The target is L-dopachrome isomerase from a Myxococcales bacterium.

Target sequence: MPWIALESNSSLAPGMSEHEFLEQLTERVAQALGKPEPIVMARCSLGASMRFRSSEEPCACFDVRGIGEPSGSQLATLCASLCELAKESLGVQGDRCFVVYTSVPRDHWGLDSKLLG

Starting binder: SEAELQENKADKQAIIIILEGLLRKLYALGGKQKNIKLAKKGIKLAEKAINNIDKKKPVMKLFVKIHKKLRKIIKEKEAEAKQ

All structures and effects on binding here are a prediction model's estimates, not measurements.

## Mutant 1

What does Glu7→Arg + Ala14→Met + Ile17→Leu do to the binder? In its first helix, Glu7 forms a salt bridge with target Lys35, Ala14 touches target Met1, and Ile17 rests on target Leu111 and Asp112.

The mutant scores far below the parent sequence, here the starting binder, and has no reliable pose. Arginine may repel Lys35, and methionine may crowd Met1.

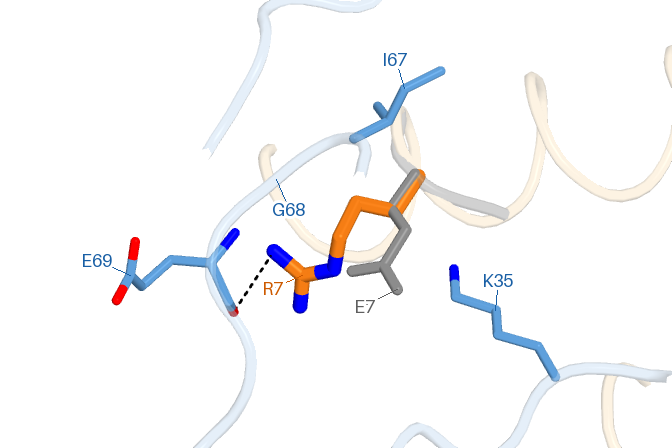
Glu7→Arg near target Lys35, Ile67, Gly68 and Glu69, with the old side chain gray, the new one orange and the target blue. In every panel, a dashed line is a polar contact in that particular model; the discussion ignores those that don't recur across predictions.

## Mutant 2

How does Gln6→Phe + Ala10→Asn + Met60→Ser fare? Gln6 hydrogen-bonds to target Arg106, Ala10 sits against target Ile67 and Arg106, and Met60, in helix 3, covers target Pro36.

Predicted binding is much weaker, and the model cannot place the binder with confidence. Phenylalanine cannot keep the hydrogen bond, and serine probably leaves Pro36 less covered.

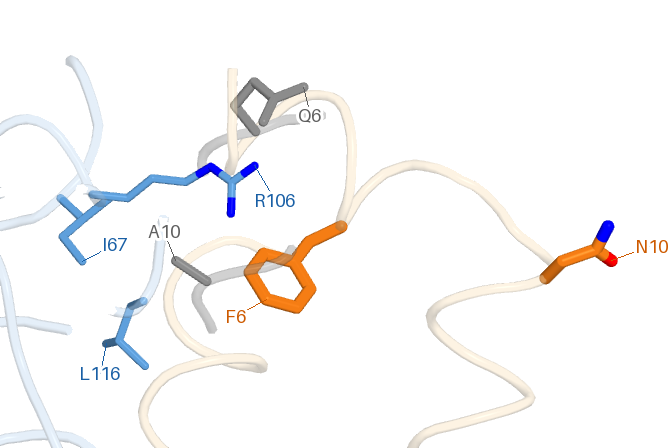
Ala10→Asn and Gln6→Phe, overlaid on the parent's pose, near target Ile67, Arg106 and Leu116.

## Mutant 3

What comes of Lys9→Arg + Met60→Phe? Lys9 lies against the like-charged target Arg106, and Met60 against target Pro36.

This pair underperforms badly in silico, with no settled pose. The like charge remains, and a rigid ring may fit Pro36 less well than flexible methionine.

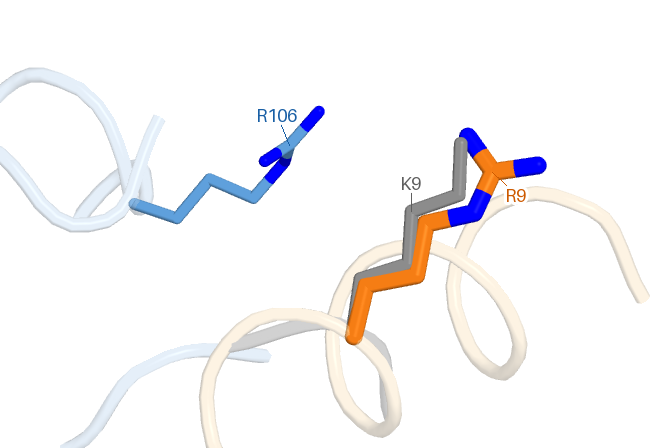
Lys9→Arg beside target Arg106.

## Mutant 4

Does Lys12→Ile + Gly21→Ser + Ile73→Asp matter? None of these residues, two in helix 1 and one in helix 3, steadily touches the target.

The mutant is superior by the score and becomes the parent sequence. The new residues make no steady contact either, so the contacts do not explain the gain.

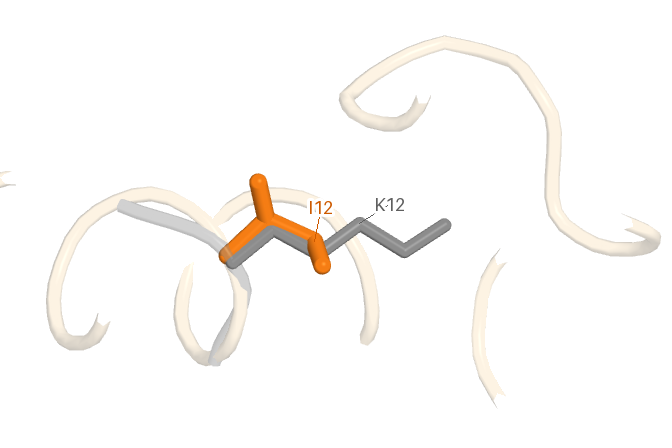
Lys12→Ile, with no target residue close enough to draw.

## Mutant 5

What about Ala28→Lys + Lys41→Leu, in helices 1 and 2? Neither residue has a lasting target contact.

The score is about level, so the parent sequence stays. Both replacements remain off the interface, which probably explains the tolerance.

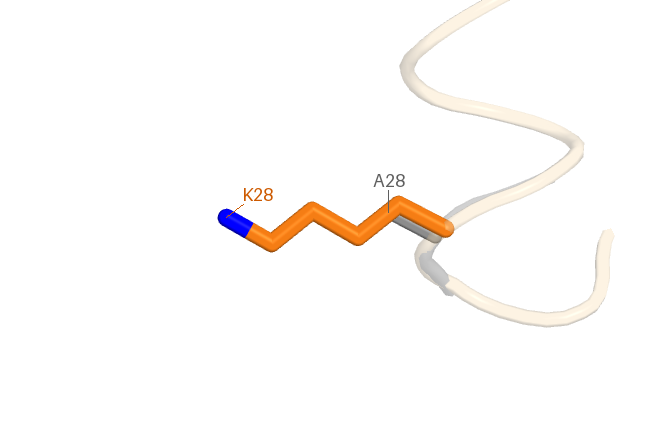
Ala28→Lys, with no target residue in range.

## Mutant 6

Where does Ala10→Ser + Asp11→Asn + Ile15→Phe lead? Ala10 meets target Ile67 and Arg106. Asp11 hydrogen-bonds to the backbone of target Met1, forms a salt bridge with target Lys35 and touches target Ile39. Ile15 grazes target Pro36 and Ile39.

The mutant is far less likely to bind, by the model. Ser10 adds a hydrogen bond to the backbone of target Leu116, and Phe15 settles on Pro36 and Ile39. Asn11 keeps the Met1 bond but loses the salt bridge, a plausible cost, while binder Lys9 and Gln13 also lose contacts.

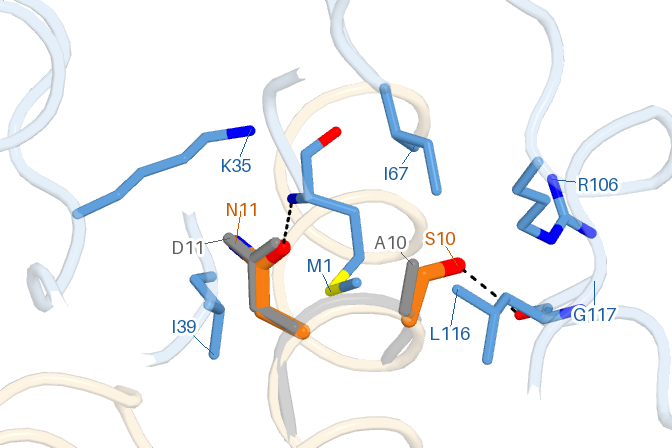
Ala10→Ser and Asp11→Asn among target Met1, Lys35, Ile39, Ile67, Arg106 and Leu116.

## Mutant 7

What follows from Ala10→Leu + Asp11→Glu + His67→Tyr? Ala10 adjoins target Ile67 and Arg106, Asp11 links target Met1 and Lys35, and His67 in helix 3 contacts target Pro38.

It is greatly inferior by the score, and its pose is uncertain. Glutamate preserves the charge, but all three side chains grow, perhaps beyond the space available.

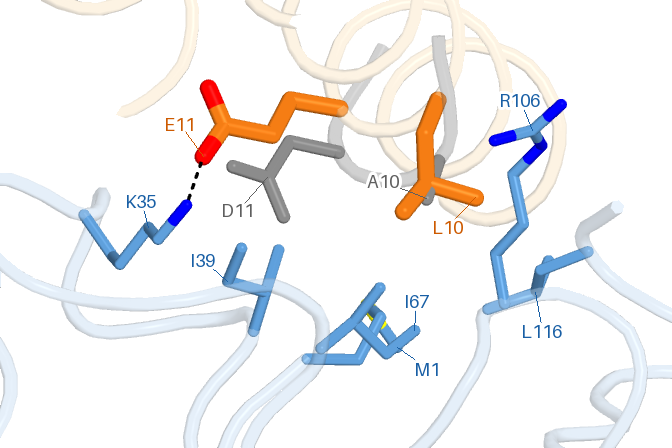
Ala10→Leu and Asp11→Glu near target Met1, Lys35, Ile67 and Arg106.

## Mutant 8

How does the model judge Gln13→Lys + Ala46→Gly + Glu47→Lys? Gln13 touches target Leu116, while the other two, in helix 2, have no steady partner.

Predicted binding is essentially unchanged, and the mutations are not kept. Lys13 retains Leu116 and hydrogen-bonds to the backbone of target Leu115 and Gly117, and binder Arg24 gains a salt bridge with target Asp112. Extra contacts need not raise the score.

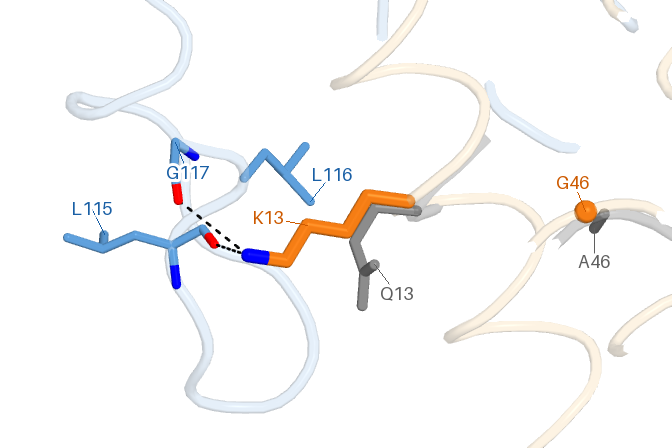
Gln13→Lys and Ala46→Gly, with target Leu115, Leu116 and Gly117.

## Mutant 9

What is the effect of Gln33→Glu + Glu47→Lys + Ala49→Tyr? All three lie in helix 2, without steady target contact.

The mutant ties roughly with the parent sequence, which is retained. The new side chains find no partner, suggesting that this helix mainly serves as scaffold.

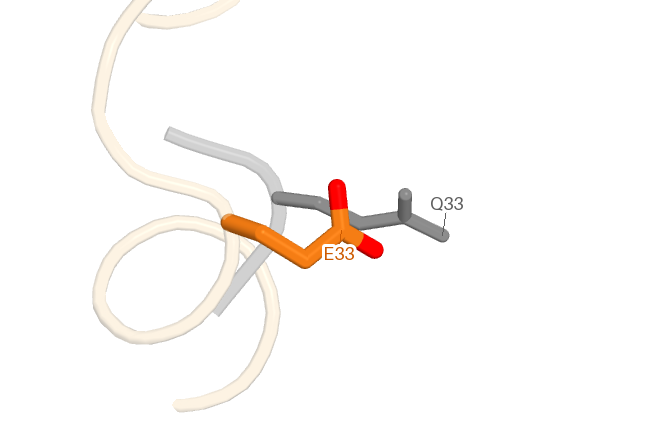
Gln33→Glu, with no target residue nearby.

## Mutant 10

How does Gln6→Glu + Glu7→Gln + Val64→Thr compare? Gln6 hydrogen-bonds to target Arg106, Glu7 pairs with target Lys35, and Val64 in helix 3 leans on target Pro36.

It scores below the parent sequence. Glu6 gains a salt bridge with Arg106, but Gln7 trades its own for hydrogen bonds to Lys35 and the backbone of target Glu69. The more polar Thr64 only skims target Pro36 and Pro38. Either loss might outweigh the gain.

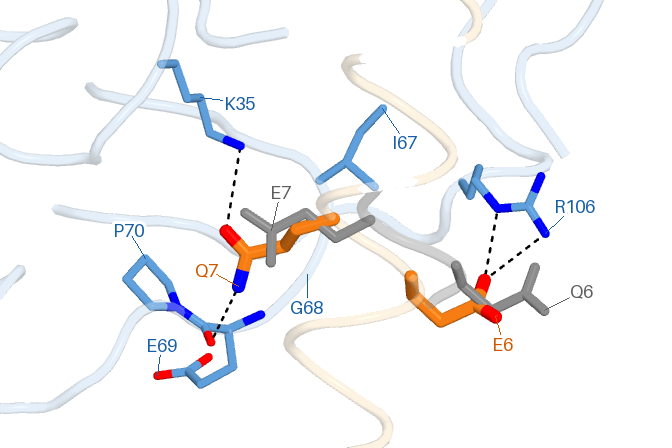
Glu7→Gln and Gln6→Glu near target Lys35, Gly68, Glu69 and Arg106.

## Mutant 11

What happens with Ala10→Ile + Ile17→Gln? Ala10 lies against target Ile67 and Arg106, and Ile17 against target Leu111 and Asp112.

The model finds binding much less likely and offers no dependable pose. Branched isoleucine may crowd position 10, while glutamine is a less natural partner for Leu111.

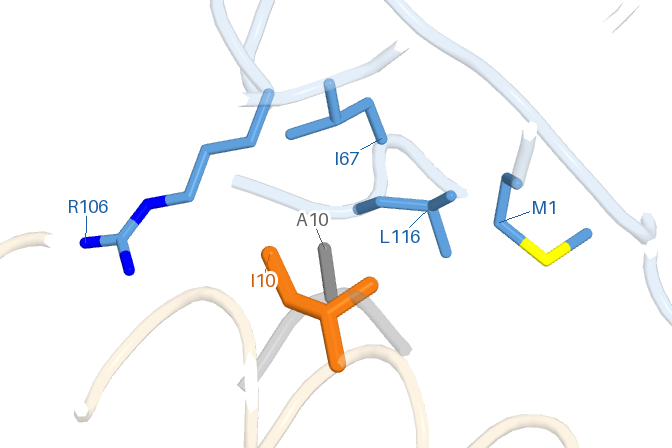
Ala10→Ile near target Met1, Ile67, Arg106 and Leu116.

## Mutant 12

What does Ala14→Trp + His67→Trp bring? Ala14 contacts target Met1, and His67 contacts target Pro38.

The mutant underperforms by a wide margin in silico, without a trustworthy pose. Tryptophan's bulk may hold the surfaces apart, particularly where it replaces alanine.

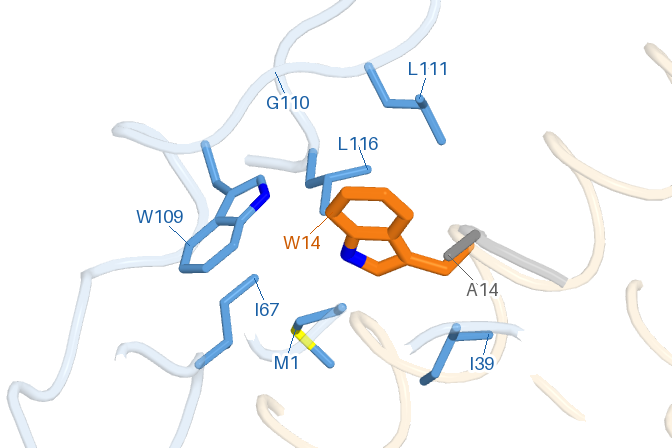
Ala14→Trp amid target Met1, Ile39, Ile67, Trp109, Leu111 and Leu116.

## Mutant 13

And Ala10→Leu + Ala14→Leu + Ile18→Leu? Along one face of helix 1, these touch target Ile67 and Arg106, Met1, and Ile39, respectively.

Predicted binding is far weaker, and no clear pose emerges. The alanines probably let the helix approach closely, which added hydrophobic bulk would prevent.

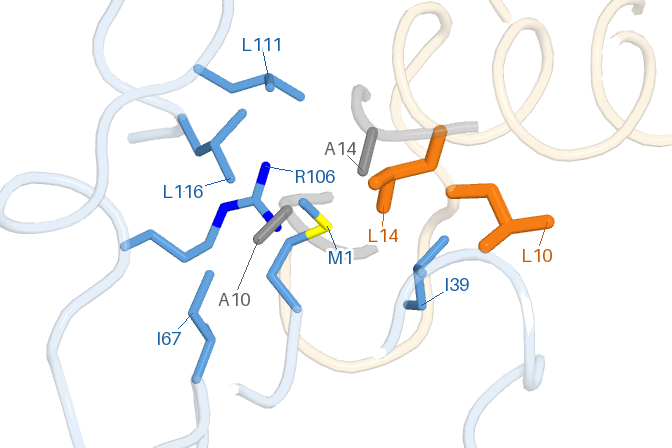
Ala14→Leu and Ala10→Leu near target Met1, Ile67, Arg106 and Leu111.

## Mutant 14

How does Ala10→Val + Asp11→Thr + Ala14→Ser turn out? Ala10 meets target Ile67 and Arg106, Asp11 bonds to target Met1 and Lys35, and Ala14 also touches Met1.

The score falls far below that of the parent sequence. Val10 and Ser14 keep their partners, but Thr11 loses both the hydrogen bond and the salt bridge, touching target Pro36 instead. Losing aspartate is a likely cause, though no mutant isolates it.

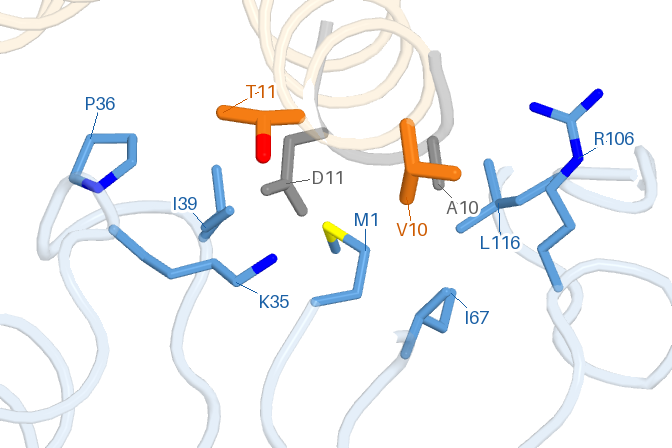
Ala10→Val and Asp11→Thr near target Met1, Lys35, Pro36, Ile67 and Arg106.

## Mutant 15

What results from Pro58→Asp + Val59→Tyr + Arg71→Met? These helix 3 residues make no steady target contact.

The mutant outperforms the parent sequence in silico and replaces it. None of the new residues engages the target, and binder Gln13 loosens from target Leu116, so the contacts leave the improvement unexplained.

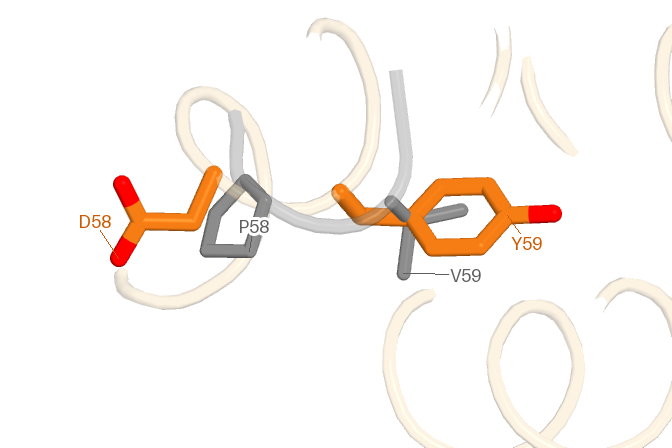
Pro58→Asp and Val59→Tyr, with no target residue close enough to show.

## Mutant 16

Where does Ala49→Tyr + Met60→Gln land? Ala49 has no steady partner, while Met60 covers target Pro36.

It is markedly inferior by the score and cannot be placed reliably. Since mutant 9 tolerates Tyr49, suspicion falls on Gln60. Serine, phenylalanine and glutamine here all accompany large losses, suggesting that Pro36 suits a flexible, nonpolar chain.

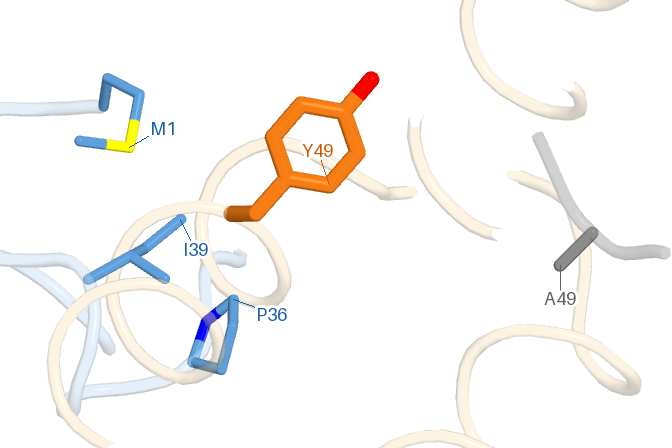
Ala49→Tyr, overlaid on the parent's pose, with target Met1, Pro36 and Ile39.

## Mutant 17

What is predicted for Glu7→Asn + Ile15→Glu + Phe63→Met? Glu7 pairs with target Lys35, Ile15 brushes target Pro36 and Ile39, and Phe63 in helix 3 spans target Pro36 and Pro38.

Binding is much less likely, by the model, and the pose is unresolved. Removing the salt bridge, putting charge beside a nonpolar patch and taking the ring off the prolines could each contribute.

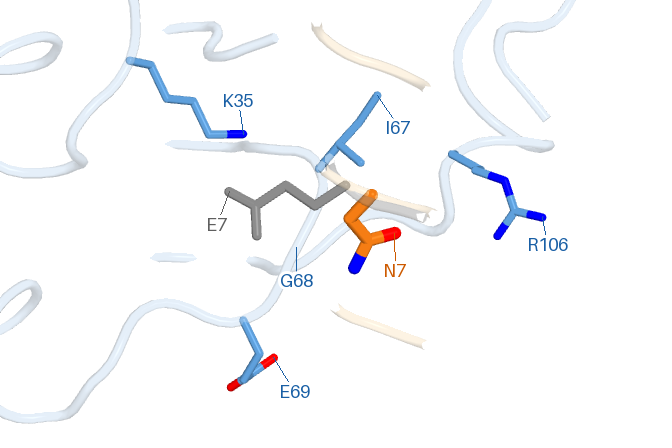
Glu7→Asn near target Lys35, Ile67, Gly68 and Arg106.

## Mutant 18

How does Glu7→Gln + Lys9→Arg perform? Glu7 has its salt bridge with target Lys35, and Lys9 rests on target Arg106.

Predicted binding is weaker. Gln7 hydrogen-bonds to Lys35 without the charge pairing, and Arg9 stays near the like-charged Arg106 without packing against it. Both may cost something. Because a pose survives with Arg9, Phe60 is the likelier main problem in mutant 3.

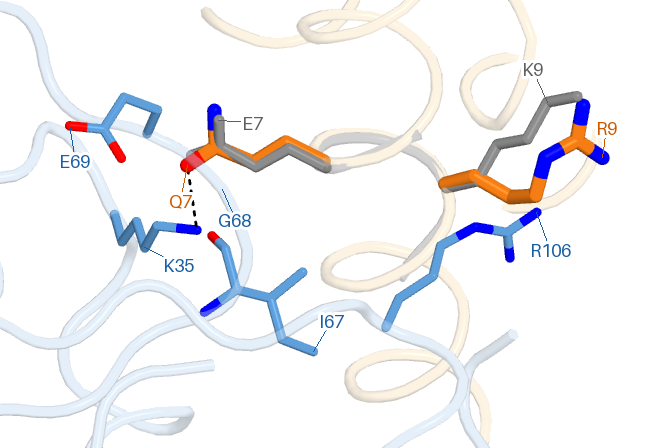
Glu7→Gln and Lys9→Arg near target Lys35, Gly68 and Arg106.

## Mutant 19

What does Gln13→Leu + Lys56→Arg change? Gln13 only grazes target Arg106 and Leu116, and Lys56 in helix 3 just reaches target Gly34.

The mutant scores above the parent sequence and is adopted. Leu13 makes a nonpolar contact with Leu116, and Arg56 hydrogen-bonds to the Gly34 backbone despite the nearby positive charge of target Lys35. Either could account for the gain.

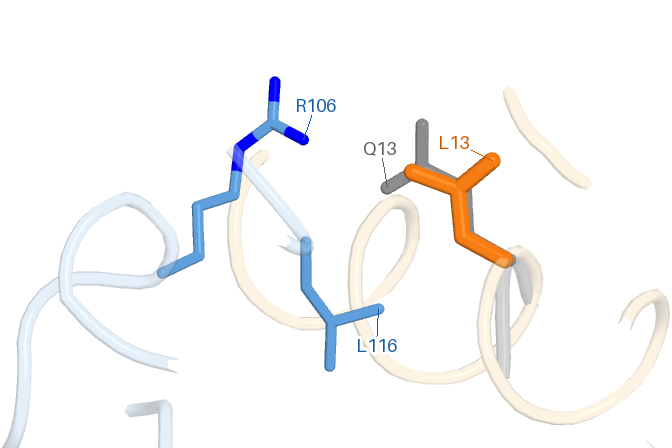
Gln13→Leu beside target Arg106 and Leu116.

## The resulting binder

The best design combines the mutations of mutants 4, 15 and 19. It scores far above the starting binder, with a confidently predicted interface.

Final sequence: SEAELQENKADILAIIIILESLLRKLYALGGKQKNIKLAKKGIKLAEKAINNIDKRKDYMKLFVKIHKKLMKDIKEKEAEAKQ

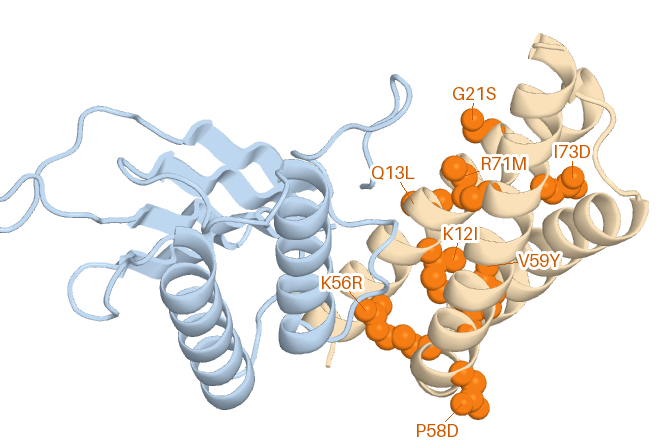
The final complex, with the target pale blue, the binder pale orange and the changed side chains as orange spheres.

The predictions favor a binder that meets this mostly loop-built site with helices 1 and 3, although mutations tested in groups leave individual roles inferred. On helix 1, they favor acidic Glu7 and Asp11 against target Lys35, with Asp11 also bonding to the Met1 backbone, and Gln6 hydrogen-bonding to target Arg106. Small alanines suit positions 10 and 14, while nonpolar Leu13 and Ile17 suit target Leu116 and Leu111.

On helix 3, they favor flexible, nonpolar Met60, together with Phe63, Val64 and His67, over target Pro36 and Pro38, and Arg56 reaching the target's Gly34 backbone. The model argues against enlarging the two alanines, removing either acidic charge or replacing Met60 with a polar or aromatic residue. Positions off the interface offer more freedom and can even raise the score.